The starting design is a 79-residue helical minibinder, and its target is a DUF971 domain-containing protein from the Terrabacteria group.

Target: MSPISEIVNPIGVELDETARVMRIRWDDGHLGEWRWTDLRRACPCALCAGEGNLPGVVTLETYLTPEQTTMERVKWIGRYALAPIWADGHDTGLFTYLRLREICQCAEHLPSTDDA

Starting design: SRGRERFEYLLRNEPLFARDMREFMEEVARDVPGMDEEEMREEFERQFRRFFGGFFFDDDDDEEFLRFAFEYFLDFLNQ

Computed backbone of the complex, before any changes:
């Protein structure tokens, strides 16, 4: 699969507190969108998602507080990923740009090889 | 630690990072013979910032990431 994600870099991020979404403008012209609550549930860190024989503490049924789902800022990890910084202090989850493109909630459907 | 977890997660889950990190470590390994560990750390960090850009090093969590990356490099040298 040709890696558009290897070439695609974020050039801007917006945290919309009213809509409670993160938006990323990508250098290929697409505008990505993700709900904060959905990103927190998809957090891939060992505590939230689990690792090995340890189950994660965040499931589809786990109540998440407002502080756990309020995104205060993001930290760029080079051209590879970003880490949300949540109001409850959680910041160990990394979302690769490939993963973010796969789970985008924008109005467009964006397959991994989108030519749009 | 956050830096360690982030570094290991990228290696496991971002093939581009895994490839870039291997290429980077092979390049640094050619430049460090004869250096003591502190000299190697300084050279590794200088080249890391050049190779990966400055985006990694704007707060204390990035310093932890870089420190673990250097420990990973030391293990690479001992293979």
């Amino acid at each position: 699969m040709s890696p558009i994600s290897e070439i695609v870099n974020p050039i801007g991020v917006e945290l919309d507190e009213t809509a409670r979404v993160m938006r990323i403008r990508w250098d290929d012209g697409h505008l990505g969108e993700w709900r904060w609550t959905d990103l927190r549930r998809a957090c891939p860190c060992a505590l939230c998602a689990g690792e090995g024989n340890l189950p994660g503490v965040v499931t589809l049924e786990t109540y998440l507080t407002p502080e756990q789902t309020t995104m205060e800022r993001v930290k760029w990890i080079g051209r590879y990923a970003l880490a949300p910084i949540w109001a409850d202090g959680h910041d160990t989850g990394l979302f690769t740009y490939l993963r973010l493109r796969e789970i985008c909630q924008c109005a467009e459907h964006l397959p991994s090889t989108d030519d749009a | 630690s956050r830096g360690r977890e982030r570094f290991e997660y990228l290696l496991r889950n971002e093939p581009l990072f895994a490839r870039d990190m291997r290429e980077f470590m092979e390049e640094v390994a050619r430049d460090v013979p004869g250096m003591d560990e502190e000299e190697m750390r300084e050279e590794f960090e200088r080249q890391f910032r050049r190779f990966f850009g400055g985006f990694f090093f704007d707060d204390d969590d990035d310093e932890e990431f870089l420190r673990f990356a250097f420990e990973y490099f030391l293990d690479f040298l001992n293979q």

No experiment stands behind these structures or outcomes; all are computed predictions.

On the binder's first helix, Arg6, Tyr9 and Leu10 gather around target Leu94. Binder Phe17, Asp20, Phe52 and Phe56 surround target Tyr80, while binder Asp58, Asp59 and Asp62 form salt bridges with target Lys75. Each trial modifies the template, meaning the best design so far, and is compared with it. Below, residues belong to the binder unless marked as the target's.

## Trial 1: positions 5 and 17

Arginine goes in place of Glu5, which hydrogen-bonds to the backbone of target Ala46, and tyrosine in place of Phe17, which rests on target Tyr80. The model says the pair weakens the interface. The variant cannot be placed reliably, so neither substitution can be singled out.

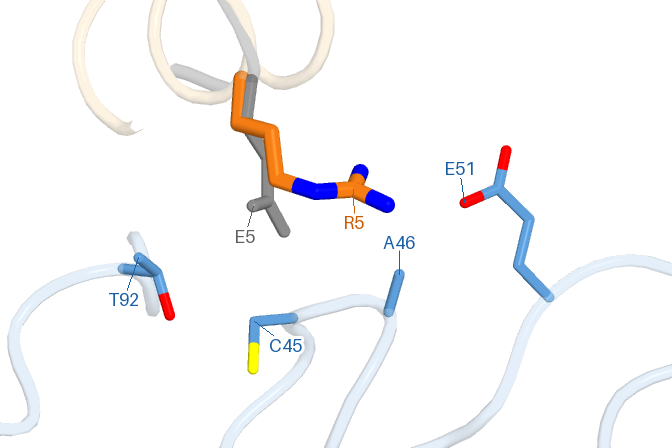
Arginine (orange) in place of Glu5 (gray), overlaid on the template's pose, with target Cys45, Ala46, Glu51 and Thr92 (blue). Here and below, any dashes link polar atoms that lie close in one sampled model; the description keeps to bonds found in a majority of the models.

## Trial 2: position 9

Modelled here is glutamine in place of Tyr9, whose ring lies against target Pro44 and Leu94. It appears to impair predicted binding. No dependable pose emerges, but a flexible amide probably covers these nonpolar residues less well than a ring.

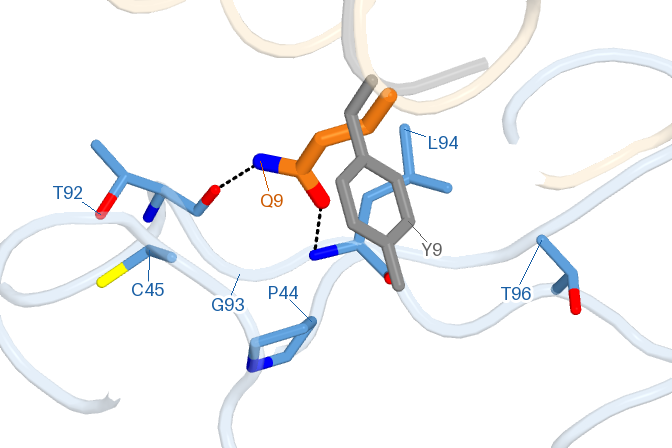
Glutamine in place of Tyr9, with target Pro44, Thr92 and Leu94.

## Trial 3: position 10

Methionine goes in place of Leu10, which touches target Leu94. For predicted binding, this is detrimental. The new contacts are uncertain; since both side chains are hydrophobic, leucine's branched shape may be what matters.

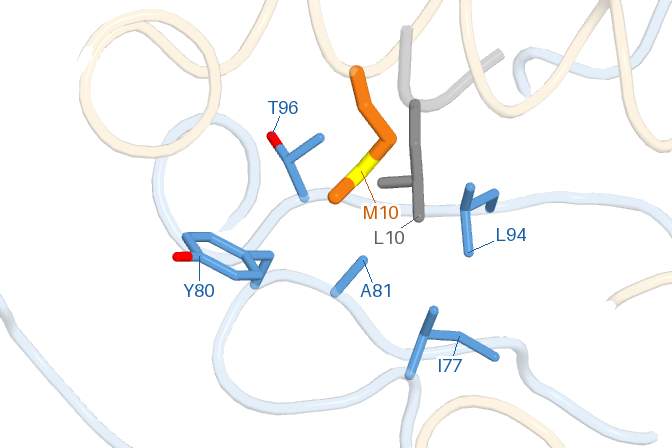
Methionine in place of Leu10, with target Ile77, Tyr80 and Leu94.

## Trial 4: positions 10 and 19

Valine in place of Leu10 shortens the side chain facing target Leu94, and tyrosine in place of Arg19 removes a positive charge near target Arg79. The computed effect is unfavorable, with no reliable pose. Lost packing may outweigh any relief from repulsion.

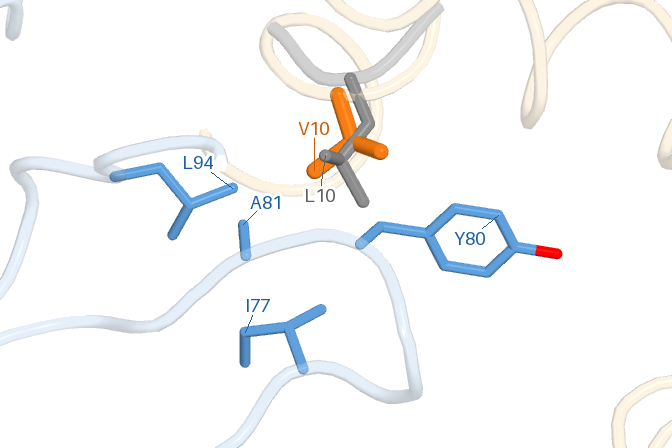
Valine in place of Leu10, overlaid on the template's pose, with target Tyr80 and Leu94.

## Trial 5: positions 6 and 17

Lysine goes in place of Arg6, which touches target Leu94 and hydrogen-bonds to the backbone of target Asp91. Isoleucine goes in place of Phe17, beside target Tyr80. Carrying both, the binder is predicted to be greatly impaired. Its position is uncertain, and losing either the guanidinium group or the ring could be responsible.

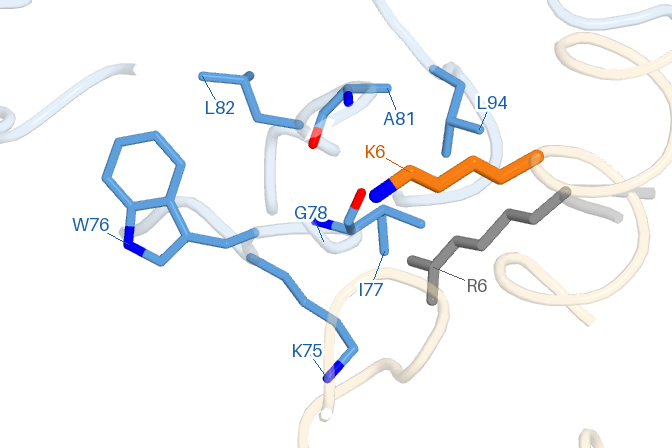
Lysine in place of Arg6, overlaid on the template's pose, with target Lys75, Ile77 and Leu94.

## Trial 6: positions 10, 58 and 62

This variant has alanine in place of Leu10, glycine in place of Asp58 and glutamate in place of Asp62. The leucine meets target Leu94, and both aspartates pair with target Lys75. Predicted affinity falls sharply. Packing and charge pairing may both suffer, though no trustworthy pose shows it.

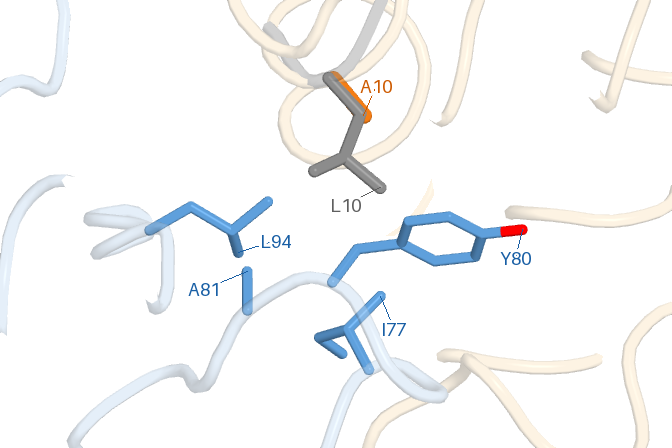
Alanine in place of Leu10, overlaid on the template's pose, with target Tyr80 and Leu94.

## Trial 7: positions 10 and 20

Isoleucine goes in place of Leu10, next to target Leu94, and glutamate in place of Asp20, which pairs with target Arg79 and hydrogen-bonds to target Tyr80. The model says the interface weakens greatly, leaving the pose unresolved. Both substitutions preserve chemical character, suggesting that geometry matters at one site or both.

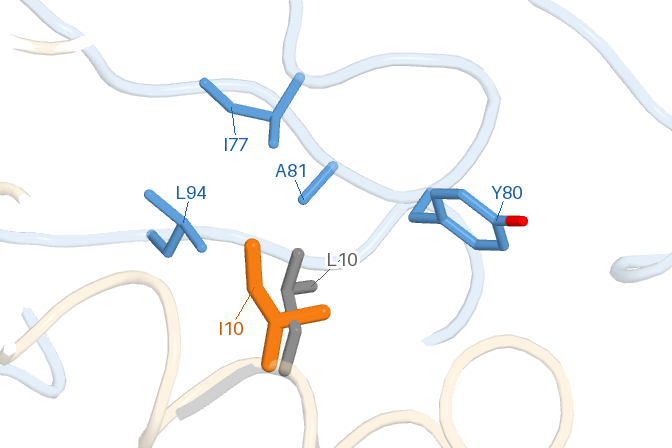
Isoleucine in place of Leu10, overlaid on the template's pose, with target Tyr80 and Leu94.

## Trial 8: positions 20 and 56

Serine in place of Asp20 removes the carboxylate facing target Arg79 and Tyr80. Methionine in place of Phe56 removes a ring from target Ile77, Gly78 and Tyr80. Modelled binding appears severely impaired. Without a credible pose, either loss remains a plausible cause.

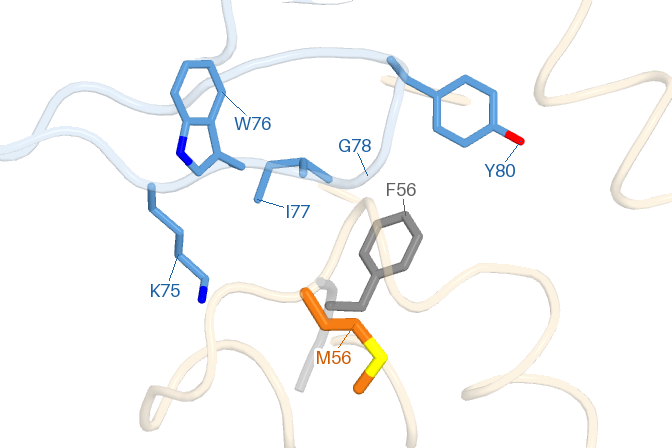
Methionine in place of Phe56, overlaid on the template's pose, with target Ile77, Gly78 and Tyr80.

## Trial 9: positions 14, 17 and 52

Arginine in place of Glu14, leucine in place of Phe17 and histidine in place of Phe52 all alter neighbors of target Tyr80. For predicted binding, the combination is highly detrimental. No pose is convincing, perhaps because the packing around that tyrosine is disrupted.

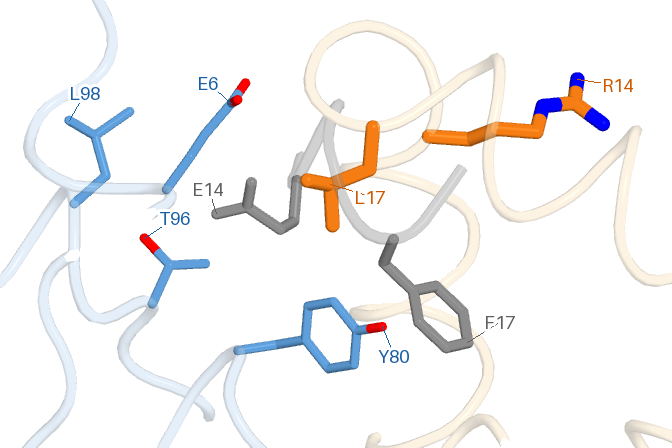
Leucine in place of Phe17 and arginine in place of Glu14, overlaid on the template's pose, with target Tyr80, Thr96 and Leu98.

## Trial 10: positions 2 and 60

Lysine goes in place of Arg2, which touches target Thr92 and forms a salt bridge with target Asp91. Glutamate goes in place of Asp60, which has no lasting target contact. The computed effect is about neutral, so the starting design remains the template. Lys2 keeps only target Thr92, and Glu60 stays free. Asp61 no longer approaches target Asp91, and reduced repulsion may offset the lost bridge.

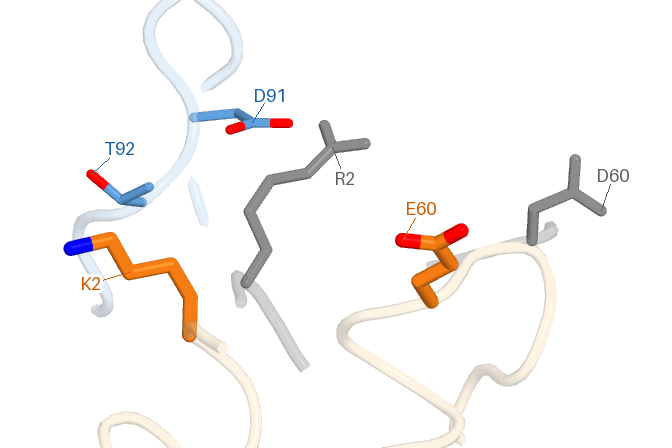
Lysine in place of Arg2 and glutamate in place of Asp60, with target Asp91 and Thr92.

## Trial 11: position 52

Methionine goes in place of Phe52, which reaches target Tyr80 from the third helix. Carrying it, the binder improves in predicted binding and becomes the template.

Met52 lies across target Ile77, Gly78 and Tyr80, and its backbone hydrogen-bonds to that of target Arg79. Phe51 gains a backbone hydrogen bond to the same arginine, and Phe65 reaches target Ile77, although Glu5, Glu14 and Leu16 lose earlier contacts. The flexible side chain probably lets the helix settle closer to this target loop than a rigid ring allows.

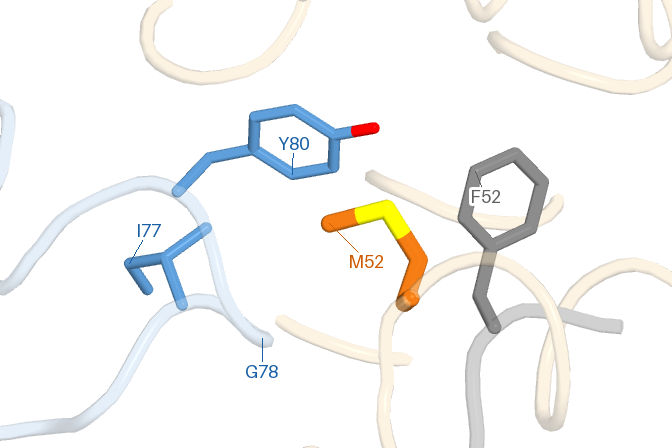
Methionine in place of Phe52, with target Ile77, Gly78 and Tyr80.

## Trial 12: positions 50, 52 and 60

Phenylalanine returns in place of Met52 against that loop, with glutamate in place of both Arg50, which grazes target Arg79, and the unengaged Asp60. Predicted affinity decreases. Neither glutamate holds the target, and Phe52 touches only target Tyr80, without the backbone bond. Despite new packing by Leu16 and Phe55, the reversal likely explains the decline, given trial 11.

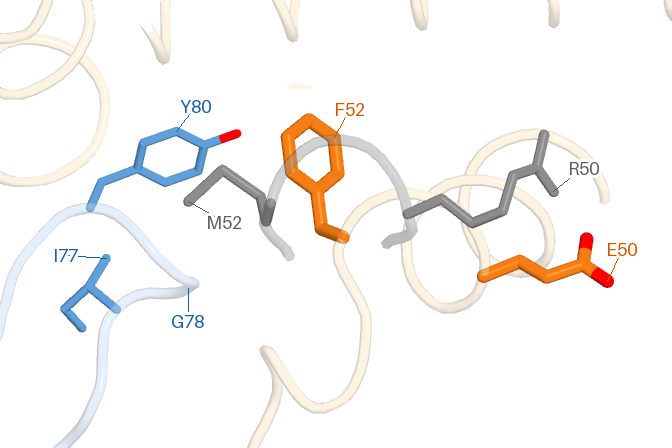
Phenylalanine in place of Met52 and glutamate in place of Arg50, with target Ile77, Gly78 and Tyr80.

## Trial 13: positions 9 and 16

Glutamine goes in place of Tyr9, which covers target Pro44 and Leu94, and tyrosine in place of Leu16, now against target Ile7. The model says the interface weakens. Tyr16 keeps its partner. Gln9 retains target Leu94 and hydrogen-bonds to the backbone of target Thr92, but loses target Pro44. Together with trial 2, this suggests that the ring's packing is worth more than the added bond.

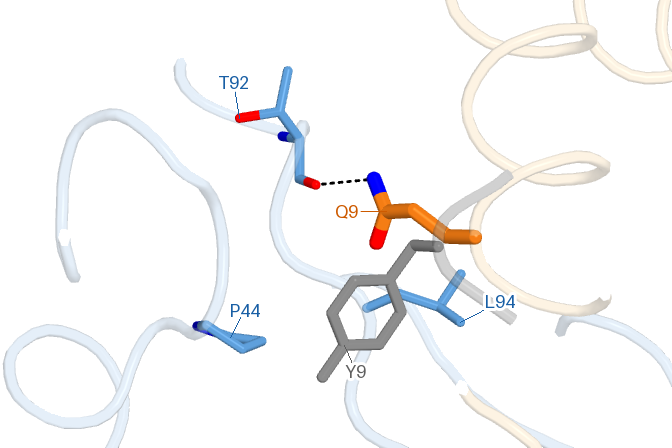
Glutamine in place of Tyr9, with target Pro44, Thr92 and Leu94.

## Trial 14: positions 2, 5 and 55

Modelled here are lysine in place of Arg2, methionine in place of Glu5 and proline in place of Phe55. Arg2 meets target Asp91 and Thr92, Glu5 only brushes that threonine, and Phe55 rests on target Trp76 and Gly78. The set appears to enhance predicted binding, and all three enter the template.

Lys2 preserves the arginine's contacts, including the salt bridge, Met5 settles against target Thr92, and Pro55 keeps target Trp76. Asp58 regains its bridge to target Lys75. Better nonpolar packing or a stiffer loop could help, but their contributions cannot be separated.

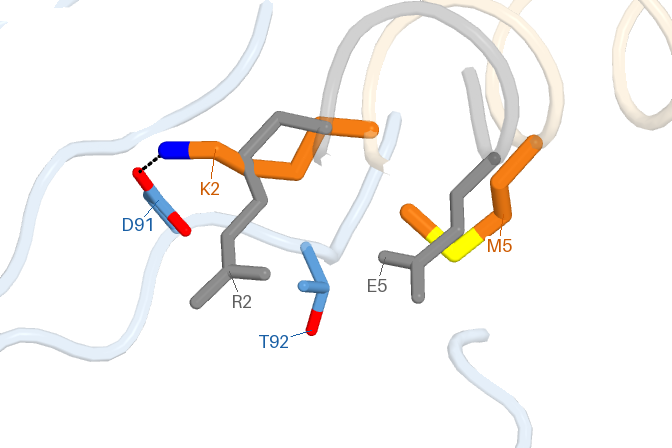
Lysine in place of Arg2 and methionine in place of Glu5, with target Asp91 and Thr92.

## Trial 15: positions 6, 20 and 51

Phenylalanine goes in place of Arg6, tryptophan in place of Asp20 and methionine in place of Phe51. The old residues hydrogen-bond to target Asp91, Tyr80 and Arg79, respectively. For predicted binding, the set is strongly detrimental, and its contacts cannot be trusted. Bulky tryptophan crowding target Tyr80 is one possible cause.

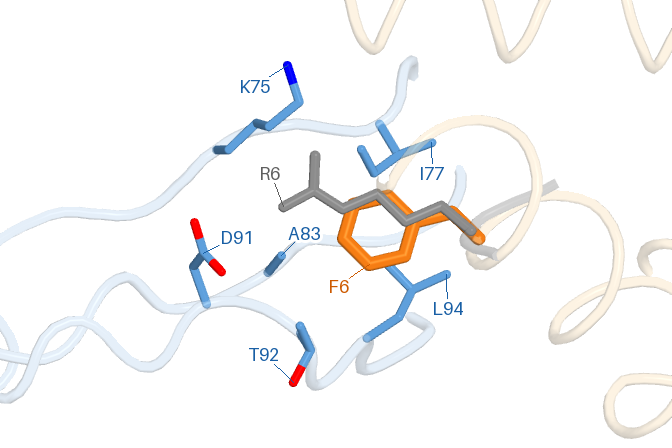
Phenylalanine in place of Arg6, with target Lys75, Ile77, Asp91 and Leu94.

## Trial 16: position 14

Glutamine goes in place of Glu14, a loop residue that now hydrogen-bonds to target Thr96 and lies against it and target Leu98. The computed effect is unfavorable. Gln14 touches target Tyr80 and Thr96, but the hydrogen bond and leucine contact disappear, as does Asp58's salt bridge. The carboxylate may anchor this loop better than the amide does.

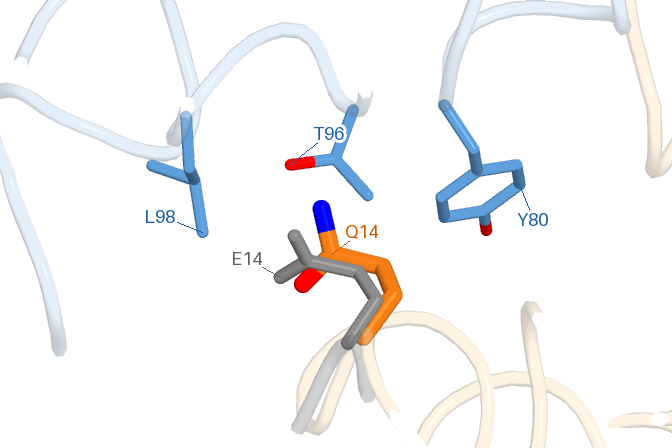
Glutamine in place of Glu14, with target Tyr80, Thr96 and Leu98.

## Trial 17: positions 6 and 14

Tyrosine goes in place of Arg6, beside target Asp91 and Leu94, and histidine in place of Glu14, beside target Thr96 and Leu98. Carrying both, the binder improves in predicted binding and becomes the template.

Tyr6 keeps the arginine's contacts, including the hydrogen bond, and adds target Lys75, Ile77 and Ala83. His14 lies against target Tyr80 and Thr96, and Pro15 picks up target Leu98. Phe56 leaves target Ile77, and Asp58 loses its bridge. The broader packing plausibly outweighs these losses.

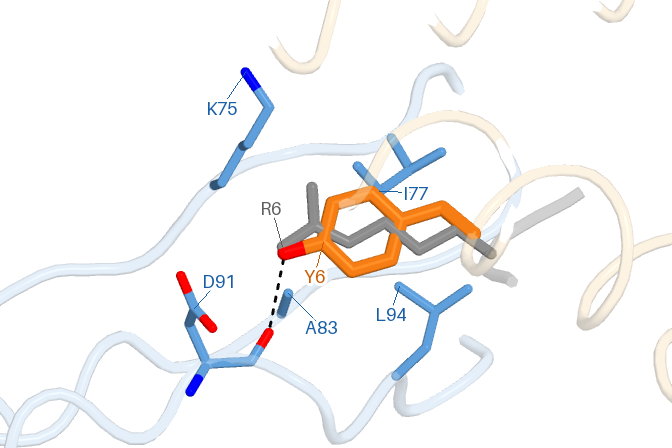
Tyrosine in place of Arg6, with target Lys75, Ile77, Ala83, Asp91 and Leu94.

## Trial 18: position 6

Arginine returns in place of Tyr6, which spans target Lys75, Ile77, Ala83 and Leu94. Predicted affinity decreases relative to the template. Arg6 keeps the hydrogen bond, but loses target Ile77 and Ala83 and brings positive charge near target Lys75. This isolates a benefit of tyrosine, probably from covering nonpolar surface without repulsion.

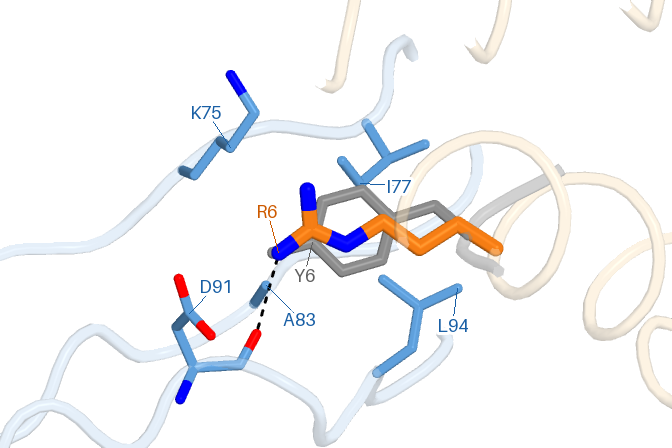
Arginine in place of Tyr6, with target Lys75, Ile77, Ala83, Asp91 and Leu94.

## Trial 19: positions 5, 14 and 53

Leucine goes in place of Met5, on target Thr92; threonine in place of His14, on target Tyr80 and Thr96; and tyrosine in place of Gly53, which skims target Gly78 and Arg79. The model says the interface weakens greatly. Leu5 keeps its partner and Tyr53 meets target Gly78, but Thr14 loses target Tyr80 and Pro15 leaves target Leu98. Threonine's short reach or the loss of a flexible loop glycine may be responsible.

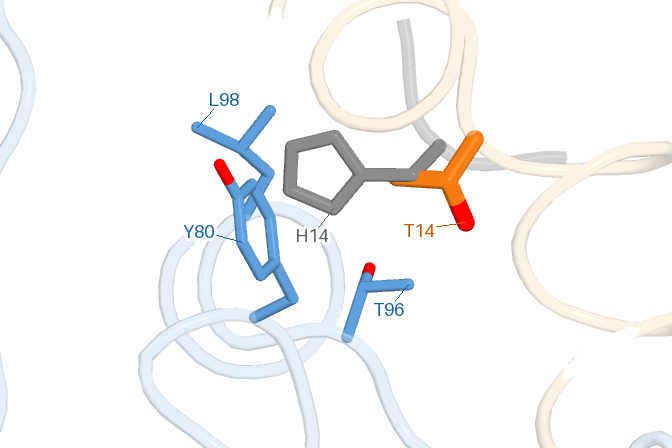
Threonine in place of His14, with target Tyr80, Thr96 and Leu98.

## The resulting design

The best design overall comes from trial 17: SKGRMYFEYLLRNHPLFARDMREFMEEVARDVPGMDEEEMREEFERQFRRFMGGPFFDDDDDEEFLRFAFEYFLDFLNQ

It differs from the start by Lys2, Met5, Tyr6, His14, Met52 and Pro55. Its predicted binding is far better, and its interface is modelled with moderate confidence.

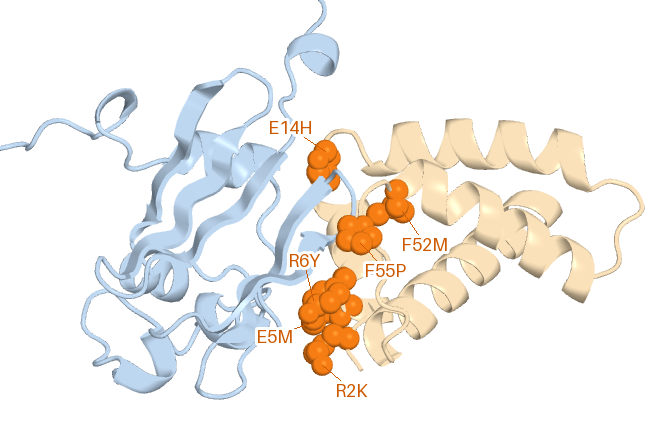
The final complex, with the target pale blue, the binder pale orange and side chains that differ from the start as orange spheres.

The predictions favor a binder that covers two neighboring patches. Around target Leu94, they favor tyrosine at position 6, combining broad packing with a hydrogen bond, a ring at 9 that reaches target Pro44, and leucine at 10. Along the target's stretch from Ile77 to Tyr80, they favor flexible methionine at 52, which seems to permit backbone hydrogen bonding.

Support elsewhere is less direct. Phe17 and Asp20 engage target Tyr80, and every variant altering them fares worse, though always alongside other substitutions. Lys2, Met5, His14 and Pro55 arrive only in combinations, so their individual worth is unknown. Acidic side chains at 59 and 62 complement target Lys75.

The predictions argue against arginine at 6, glutamine at 9 or 14, methionine at 10 and phenylalanine at 52. They also urge caution with conservative substitutions at 10 and 20, where similar chemistry may not supply the shape this surface needs.